Mutations at the interface between an antibody Fv and DegU

The target was the transcriptional regulatory protein DegU from unclassified Bacteroidota.

Target sequence: MSQRKIFIVEEDLRFADKLKAFLKERPQWEVTWFATGEEAIQSAHRDPHVVIIDYHLDQLKGQGLNGIDTMKEIRKIAPEAHCWFLSGQKHYGVALQTISEGAEGYIIKDENALVEIGKILDELVEL

Starting Fv, numbered sequentially along each chain: VH: QVQLVQSGAEVKKPGSSVKVSCKASGGTFRYYLISWVRQAPGQGLEWMGGILIQFDKTNYAQKFQGRVTITADESTSTAYMELSSLRSEDTAVYYCARIRGHNQGADFWGQGTLVTVSS VL: DIVMTQSPDSLAVSLGERATINCKSSQSLFSSSTQQNYLAWYQQKPGQPPKLLIYWASRRASGVPDRFSGSGSGTDFTLTISSLQAEDVAVYYCQQSLSSIRTFGQGTKVEIK

All structures and effects on binding were computed rather than measured.

The first trial put isoleucine in place of heavy-chain Phe55, in CDR-H2. In this variant, the predicted interaction with the target was strengthened. Phenylalanine had lain against target Tyr92, Ala95, Leu96 and Ile99, whereas isoleucine reached only Tyr92 and Leu96. Heavy-chain Leu52 took over target Ile99, and heavy-chain Gln54 settled against target Tyr106, suggesting that the smaller side chain let the loop seat better. Heavy-chain Arg100 also exchanged packing against target Glu104 and Leu127 for a salt bridge to that glutamate. This variant became the baseline.

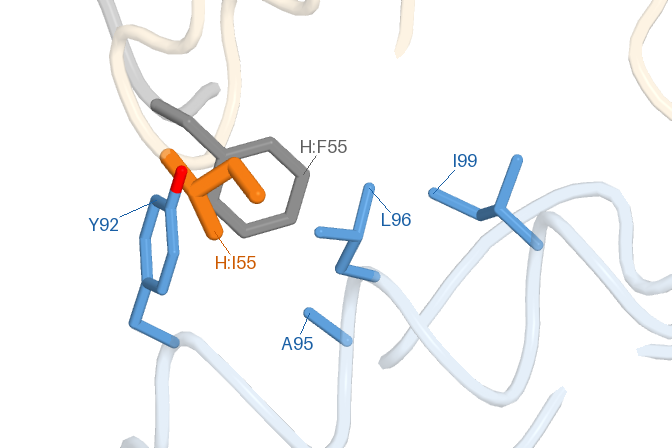
Isoleucine (orange) in place of heavy-chain Phe55 (gray), with target Tyr92, Ala95, Leu96 and Ile99 (blue). Each close-up shows one of several predicted models, with close polar atoms joined by dashes; only those that persist from model to model count as bonds in the text.

The second trial combined tryptophan in place of heavy-chain Gln54, tyrosine in place of heavy-chain His102 and aspartate in place of light-chain Tyr38. Compared with the baseline, this binder showed a large loss of predicted affinity. Gln54 had hydrogen-bonded to the backbone of target Tyr106, His102 had rested among target Glu80, His82 and Glu104, and Tyr38 had grazed target Arg75. The variant could not be placed reliably on the target, so its contacts offered no explanation.

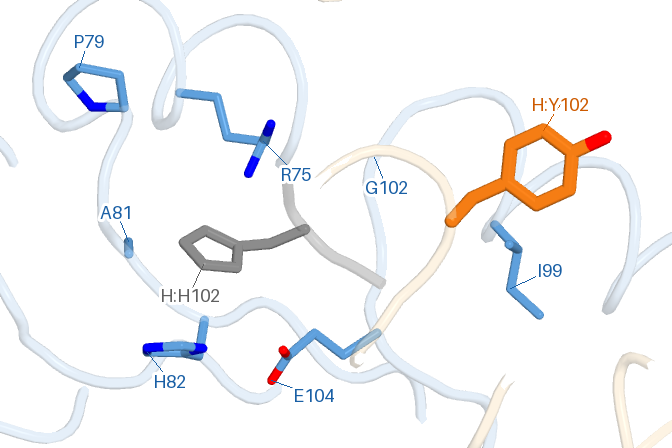
Tyrosine in place of heavy-chain His102, overlaid on the baseline pose near target Arg75, His82 and Glu104.

The third trial introduced leucine in place of heavy-chain Ile55, lysine in place of heavy-chain Arg98 and phenylalanine in place of light-chain Tyr55. With these mutations, the binder was expected to bind much less tightly. Leucine still covered the hydrophobic patch, but lysine did not keep the salt bridge to target Glu123, and phenylalanine, lacking the hydroxyl, lost both the hydrogen bond and the packing with target Glu80. These polar losses probably outweighed a new salt bridge from heavy-chain Arg30 to target Glu116, although no mutation was tested alone.

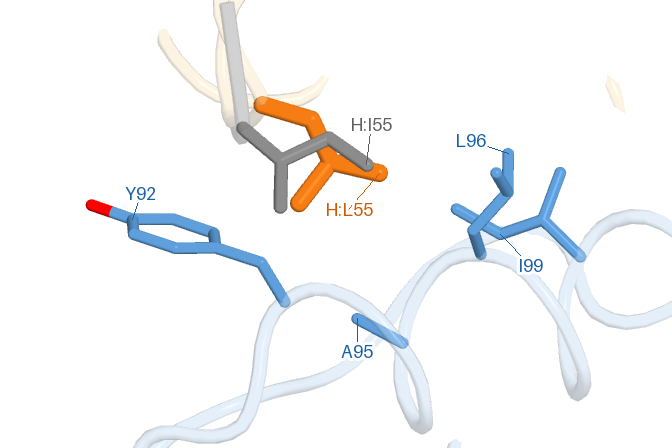
Leucine in place of heavy-chain Ile55, with target Tyr92, Ala95, Leu96 and Ile99.

The fourth trial put valine, tryptophan and glutamate in place of heavy-chain Gln54, Lys57 and His102, respectively. Once these were introduced, the Fv became a much weaker binder in the prediction, with no dependable binding geometry. Lys57 had only brushed target Tyr92. Valine could not reproduce the glutamine's hydrogen bond, and glutamate would have brought negative charge near target Glu80 and Glu104, but both remained only possible causes.

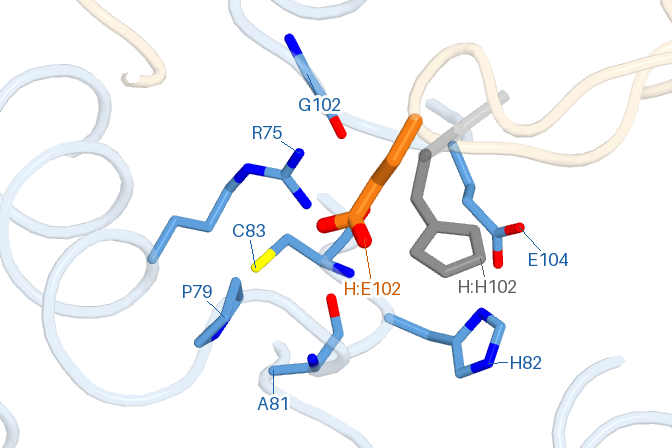
Glutamate in place of heavy-chain His102, overlaid on the baseline pose near target Arg75, His82 and Glu104.

The fifth trial examined arginine in place of heavy-chain His102, in CDR-H3, and the result was a loss of predicted binding relative to the baseline. Arginine retained the contacts with target Arg75, Glu80, His82 and Glu104, and added a salt bridge to Glu80 and a hydrogen bond to its backbone. The contacts did not explain the loss; complementary charge was evidently not sufficient here.

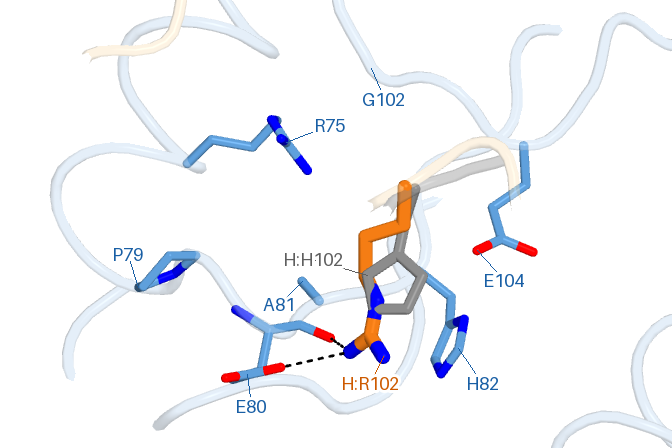
Arginine in place of heavy-chain His102, with target Arg75, Glu80, His82 and Glu104.

The sixth trial put glutamate in place of heavy-chain Arg30, in CDR-H1. Given this mutation, the variant was expected to fall short of the baseline in binding. Arginine had made only glancing contact with target Glu116, and glutamate set a like charge beside it. Repulsion probably disturbed the wider fit, since heavy-chain Tyr31 left target Ile107 and heavy-chain His102 lost its contacts with target Arg75 and Glu80.

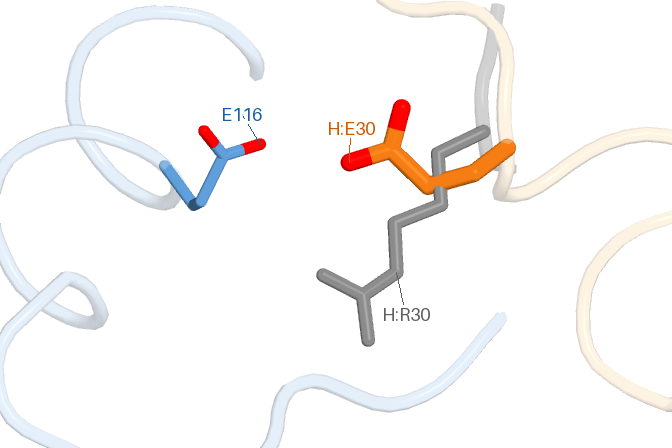
Glutamate in place of heavy-chain Arg30, with target Glu116.

The seventh trial tested histidine in place of heavy-chain Arg100, in CDR-H3. In this variant, the modelled interaction was greatly weakened. Arginine had lain against target His82 and formed salt bridges with target Glu104 and Glu123. The shorter, largely neutral histidine scarcely reached the surface, and light-chain Tyr55 also lost its hold on target Glu80. The position appeared to need length, positive charge or both.

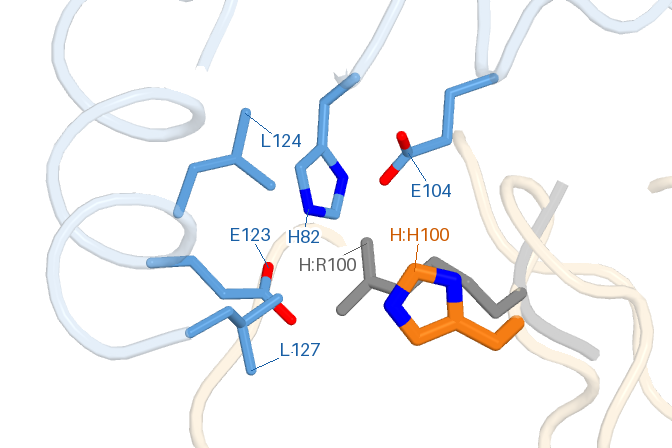
Histidine in place of heavy-chain Arg100, with target His82, Glu104, Glu123 and Leu127.

The eighth trial put leucine in place of both heavy-chain Lys57 and Gly101, and asparagine in place of heavy-chain His102. Compared with the baseline, the binder showed a loss of computed affinity. Position 57 remained marginal, while Leu101 packed against target Ile99 and Glu104, where glycine had made little contact. Asn102 hydrogen-bonded to target Glu104 but gave up target Arg75, Glu80 and His82. That loss may have outweighed the new packing, though the effects were not separated.

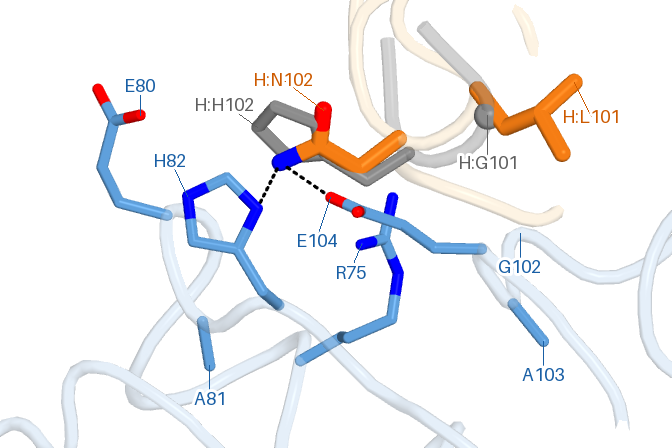
Asparagine and leucine in place of heavy-chain His102 and Gly101, with target Arg75, Glu80, His82 and Glu104.

The ninth trial combined alanine in place of heavy-chain Tyr31, tryptophan in place of heavy-chain Gly101 and isoleucine in place of light-chain Arg59. With these, the binder was expected to bind far less tightly. Tyrosine had covered target Trp84, Ile107 and Ile120 and hydrogen-bonded to target Glu116; alanine kept only the Trp84 contact. Target Glu80 lost both its salt bridge with Arg59 and its hydrogen bond with light-chain Tyr55. The new tryptophan engaged target Ile99, apparently without making up for the losses.

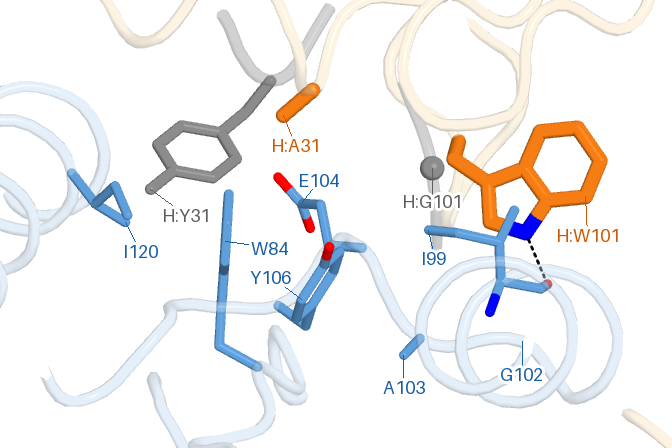
Alanine and tryptophan in place of heavy-chain Tyr31 and Gly101, with target Trp84, Ile99, Glu104 and Ile120.

The tenth trial put isoleucine in place of light-chain Tyr38, in CDR-L1. Once it was introduced, the Fv was predicted to become a much weaker binder. Tyrosine had merely grazed target Arg75, and isoleucine made no lasting contact. However, heavy-chain His102 lost its contacts with target Arg75 and Glu80, and light-chain Tyr55 no longer packed against that glutamate. Tyr38 may therefore have served as a support for other binding residues.

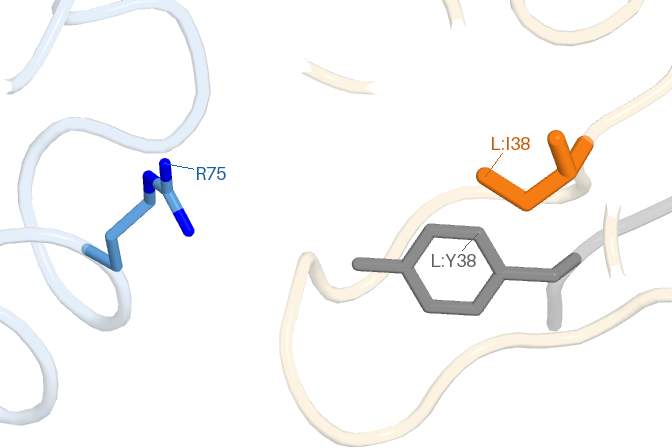
Isoleucine in place of light-chain Tyr38, with target Arg75.

The eleventh trial examined arginine in place of heavy-chain Gly27, in CDR-H1, and the result was a gain in predicted binding over the baseline. Glycine had hardly reached target Glu123. Arginine lay along target Lys119 and formed a salt bridge with target Asp122, while heavy-chain Thr28 gained a hydrogen bond to target Glu123. This hold on the acidic helix seemingly outweighed several losses, including the salt bridge from heavy-chain Arg100 to target Glu123. Arg27 joined Ile55 in the baseline.

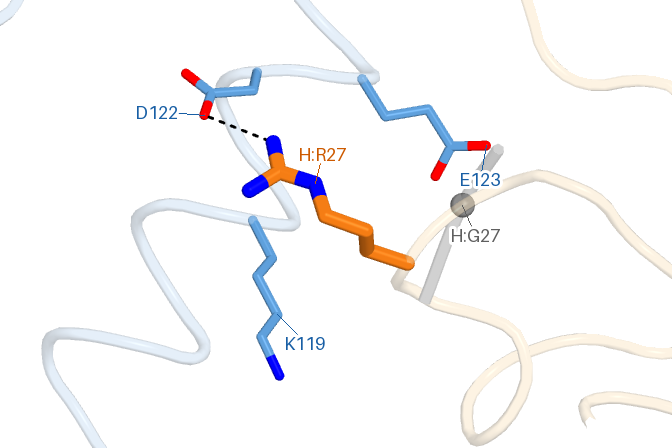
Arginine in place of heavy-chain Gly27, with target Lys119, Asp122 and Glu123.

The twelfth trial put isoleucine, proline and leucine in place of heavy-chain Thr28, Arg30 and Tyr31, respectively. Given these mutations, the variant was expected to fall far short of the baseline in binding. No trustworthy pose emerged. The side chains that had hydrogen-bonded to target Glu123 and Glu116 were gone, and proline might have distorted CDR-H1, but the cause could not be assigned.

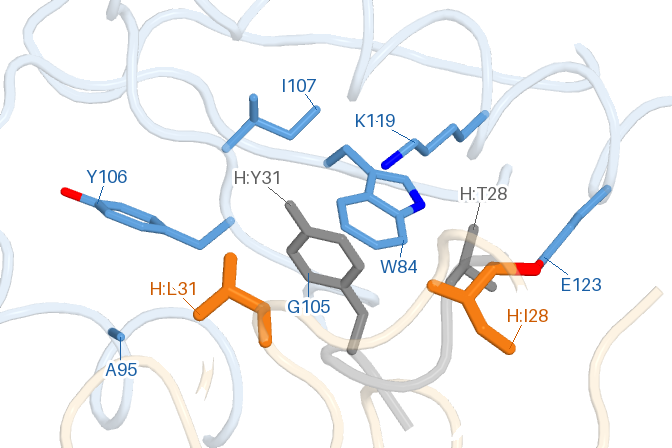
Leucine and isoleucine in place of heavy-chain Tyr31 and Thr28, with target Trp84, Ile107, Lys119 and Glu123.

The thirteenth trial tested glutamate in place of light-chain Ser32, in CDR-L1. In this variant, the predicted interaction was essentially preserved. Neither residue made a persistent contact with the target, which probably explained why the added charge was tolerated. The mutation was not carried forward.

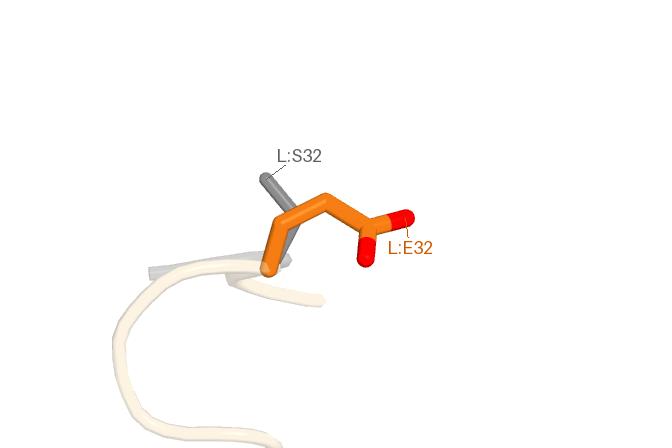
Glutamate in place of light-chain Ser32, with no target residue near enough to draw.

The fourteenth trial put glycine in place of heavy-chain Asp56, in CDR-H2. Compared with the baseline, the binder showed virtually no change in computed affinity. Although next to heavy-chain Ile55, neither aspartate nor glycine steadily engaged the target, so the side chain appeared dispensable. The baseline stayed as it was.

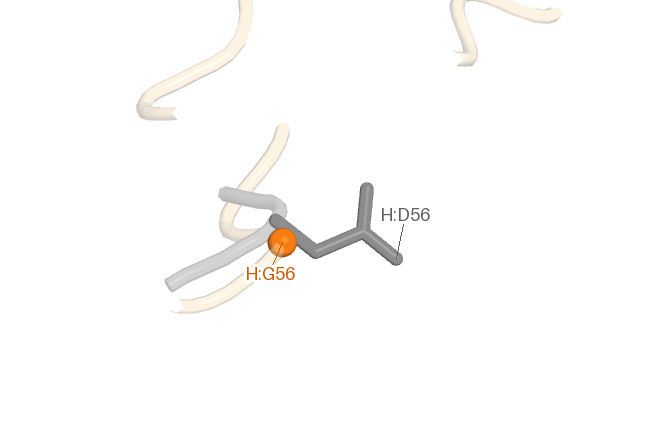
Glycine in place of heavy-chain Asp56, with no target residue near enough to draw.

The fifteenth trial put isoleucine in place of both heavy-chain Thr28 and Leu52, and glycine in place of heavy-chain Asp56. With these, the binder was expected to bind more tightly. Ile28 gave up the hydrogen bond to target Glu123 but extended the packing from target Lys119 and Ile120 to Trp84 and Glu123. That glutamate also gained contacts with heavy-chain Tyr32 and the backbone of heavy-chain Arg27. Ile52 met target Ile99 as leucine had, and Gly56 stayed out of contact. Broader hydrophobic contact at position 28 was a plausible cause, but it was never isolated, and Ile28 had also been present in the twelfth trial. All three mutations entered the baseline.

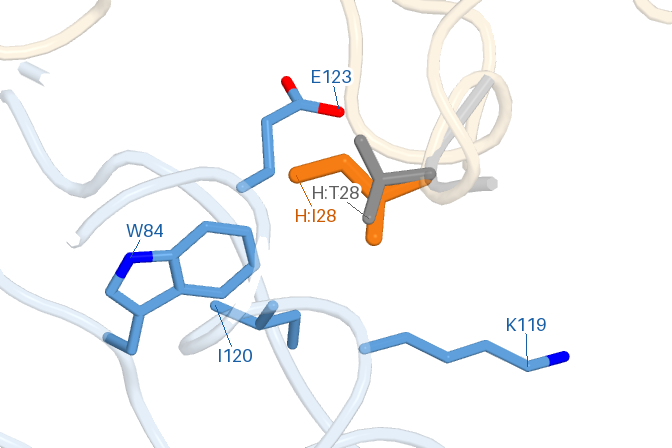
Isoleucine in place of heavy-chain Thr28, with target Trp84, Lys119, Ile120 and Glu123.

The sixteenth trial examined asparagine, valine and arginine in place of heavy-chain Arg27, Tyr31 and His102, respectively, and the result was a large loss of predicted binding relative to the baseline. Asn27 hydrogen-bonded to target Glu123 but lacked the salt bridge to target Asp122, Val31 made no stable contact, and Arg102 paired with target Glu80. The Fv shifted, and heavy-chain Phe29 and Arg30 replaced heavy-chain Ile28 against target Trp84, Lys119 and Ile120. Removing two CDR-H1 anchors may have let the loop slide, although Arg102 had been unfavorable on its own.

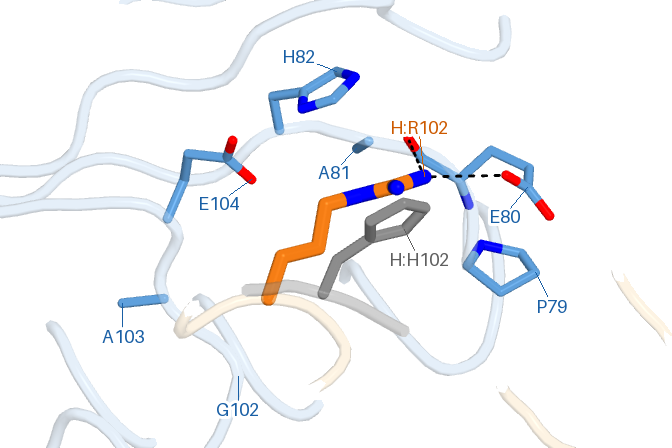
Arginine in place of heavy-chain His102, with target Glu80, His82, Ala103 and Glu104.

The best design was that of the fifteenth trial, carrying heavy-chain Arg27, Ile28, Ile52, Ile55 and Gly56 with an unchanged light chain. It was predicted to bind far better than the starting Fv, through a confidently modelled interface.

Final sequence: VH: QVQLVQSGAEVKKPGSSVKVSCKASGRIFRYYLISWVRQAPGQGLEWMGGIIIQIGKTNYAQKFQGRVTITADESTSTAYMELSSLRSEDTAVYYCARIRGHNQGADFWGQGTLVTVSS VL: DIVMTQSPDSLAVSLGERATINCKSSQSLFSSSTQQNYLAWYQQKPGQPPKLLIYWASRRASGVPDRFSGSGSGTDFTLTISSLQAEDVAVYYCQQSLSSIRTFGQGTKVEIK

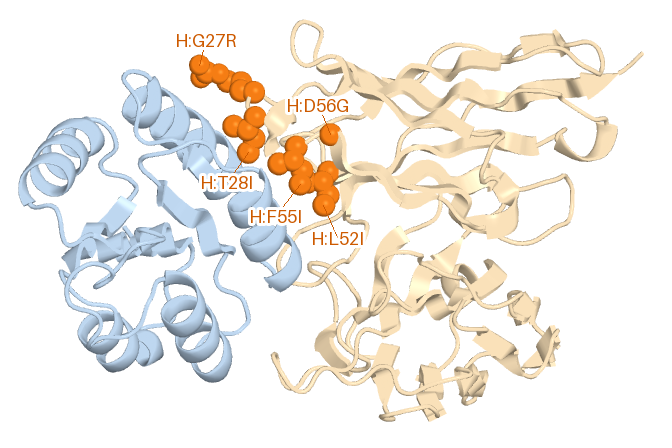
The final complex, with the target pale blue, the binder pale orange and the side chains that differ from the start as orange spheres.

Overall, the predictions favored a binder that covered two hydrophobic patches and met the surrounding acidic residues with cations and hydrogen-bond donors. At target Trp84 and Ile120, they favored heavy-chain Ile28 alongside Tyr31, whose hydroxyl reached target Glu116. At target Tyr92, Leu96 and Ile99, they favored aliphatic residues at heavy-chain positions 52 and 55, with isoleucine preferred to phenylalanine at 55 and heavy-chain Gln54 bonding to the target backbone nearby. Heavy-chain Arg27 and Arg98 paired with target Asp122 and Glu123, and light-chain Tyr55 and Arg59 held target Glu80. Single mutations supported keeping light-chain Tyr38, heavy-chain His102 and heavy-chain Arg100, although the last ended up packed against target His82 and Leu127 without its salt bridges.

The predictions disfavored negative charge beside target Glu116, histidine at heavy-chain position 100 and arginine at heavy-chain position 102. They also disfavored every combination that removed heavy-chain Tyr31, Gln54 or Arg98, or a light-chain partner of target Glu80, even when the substitutions were conservative.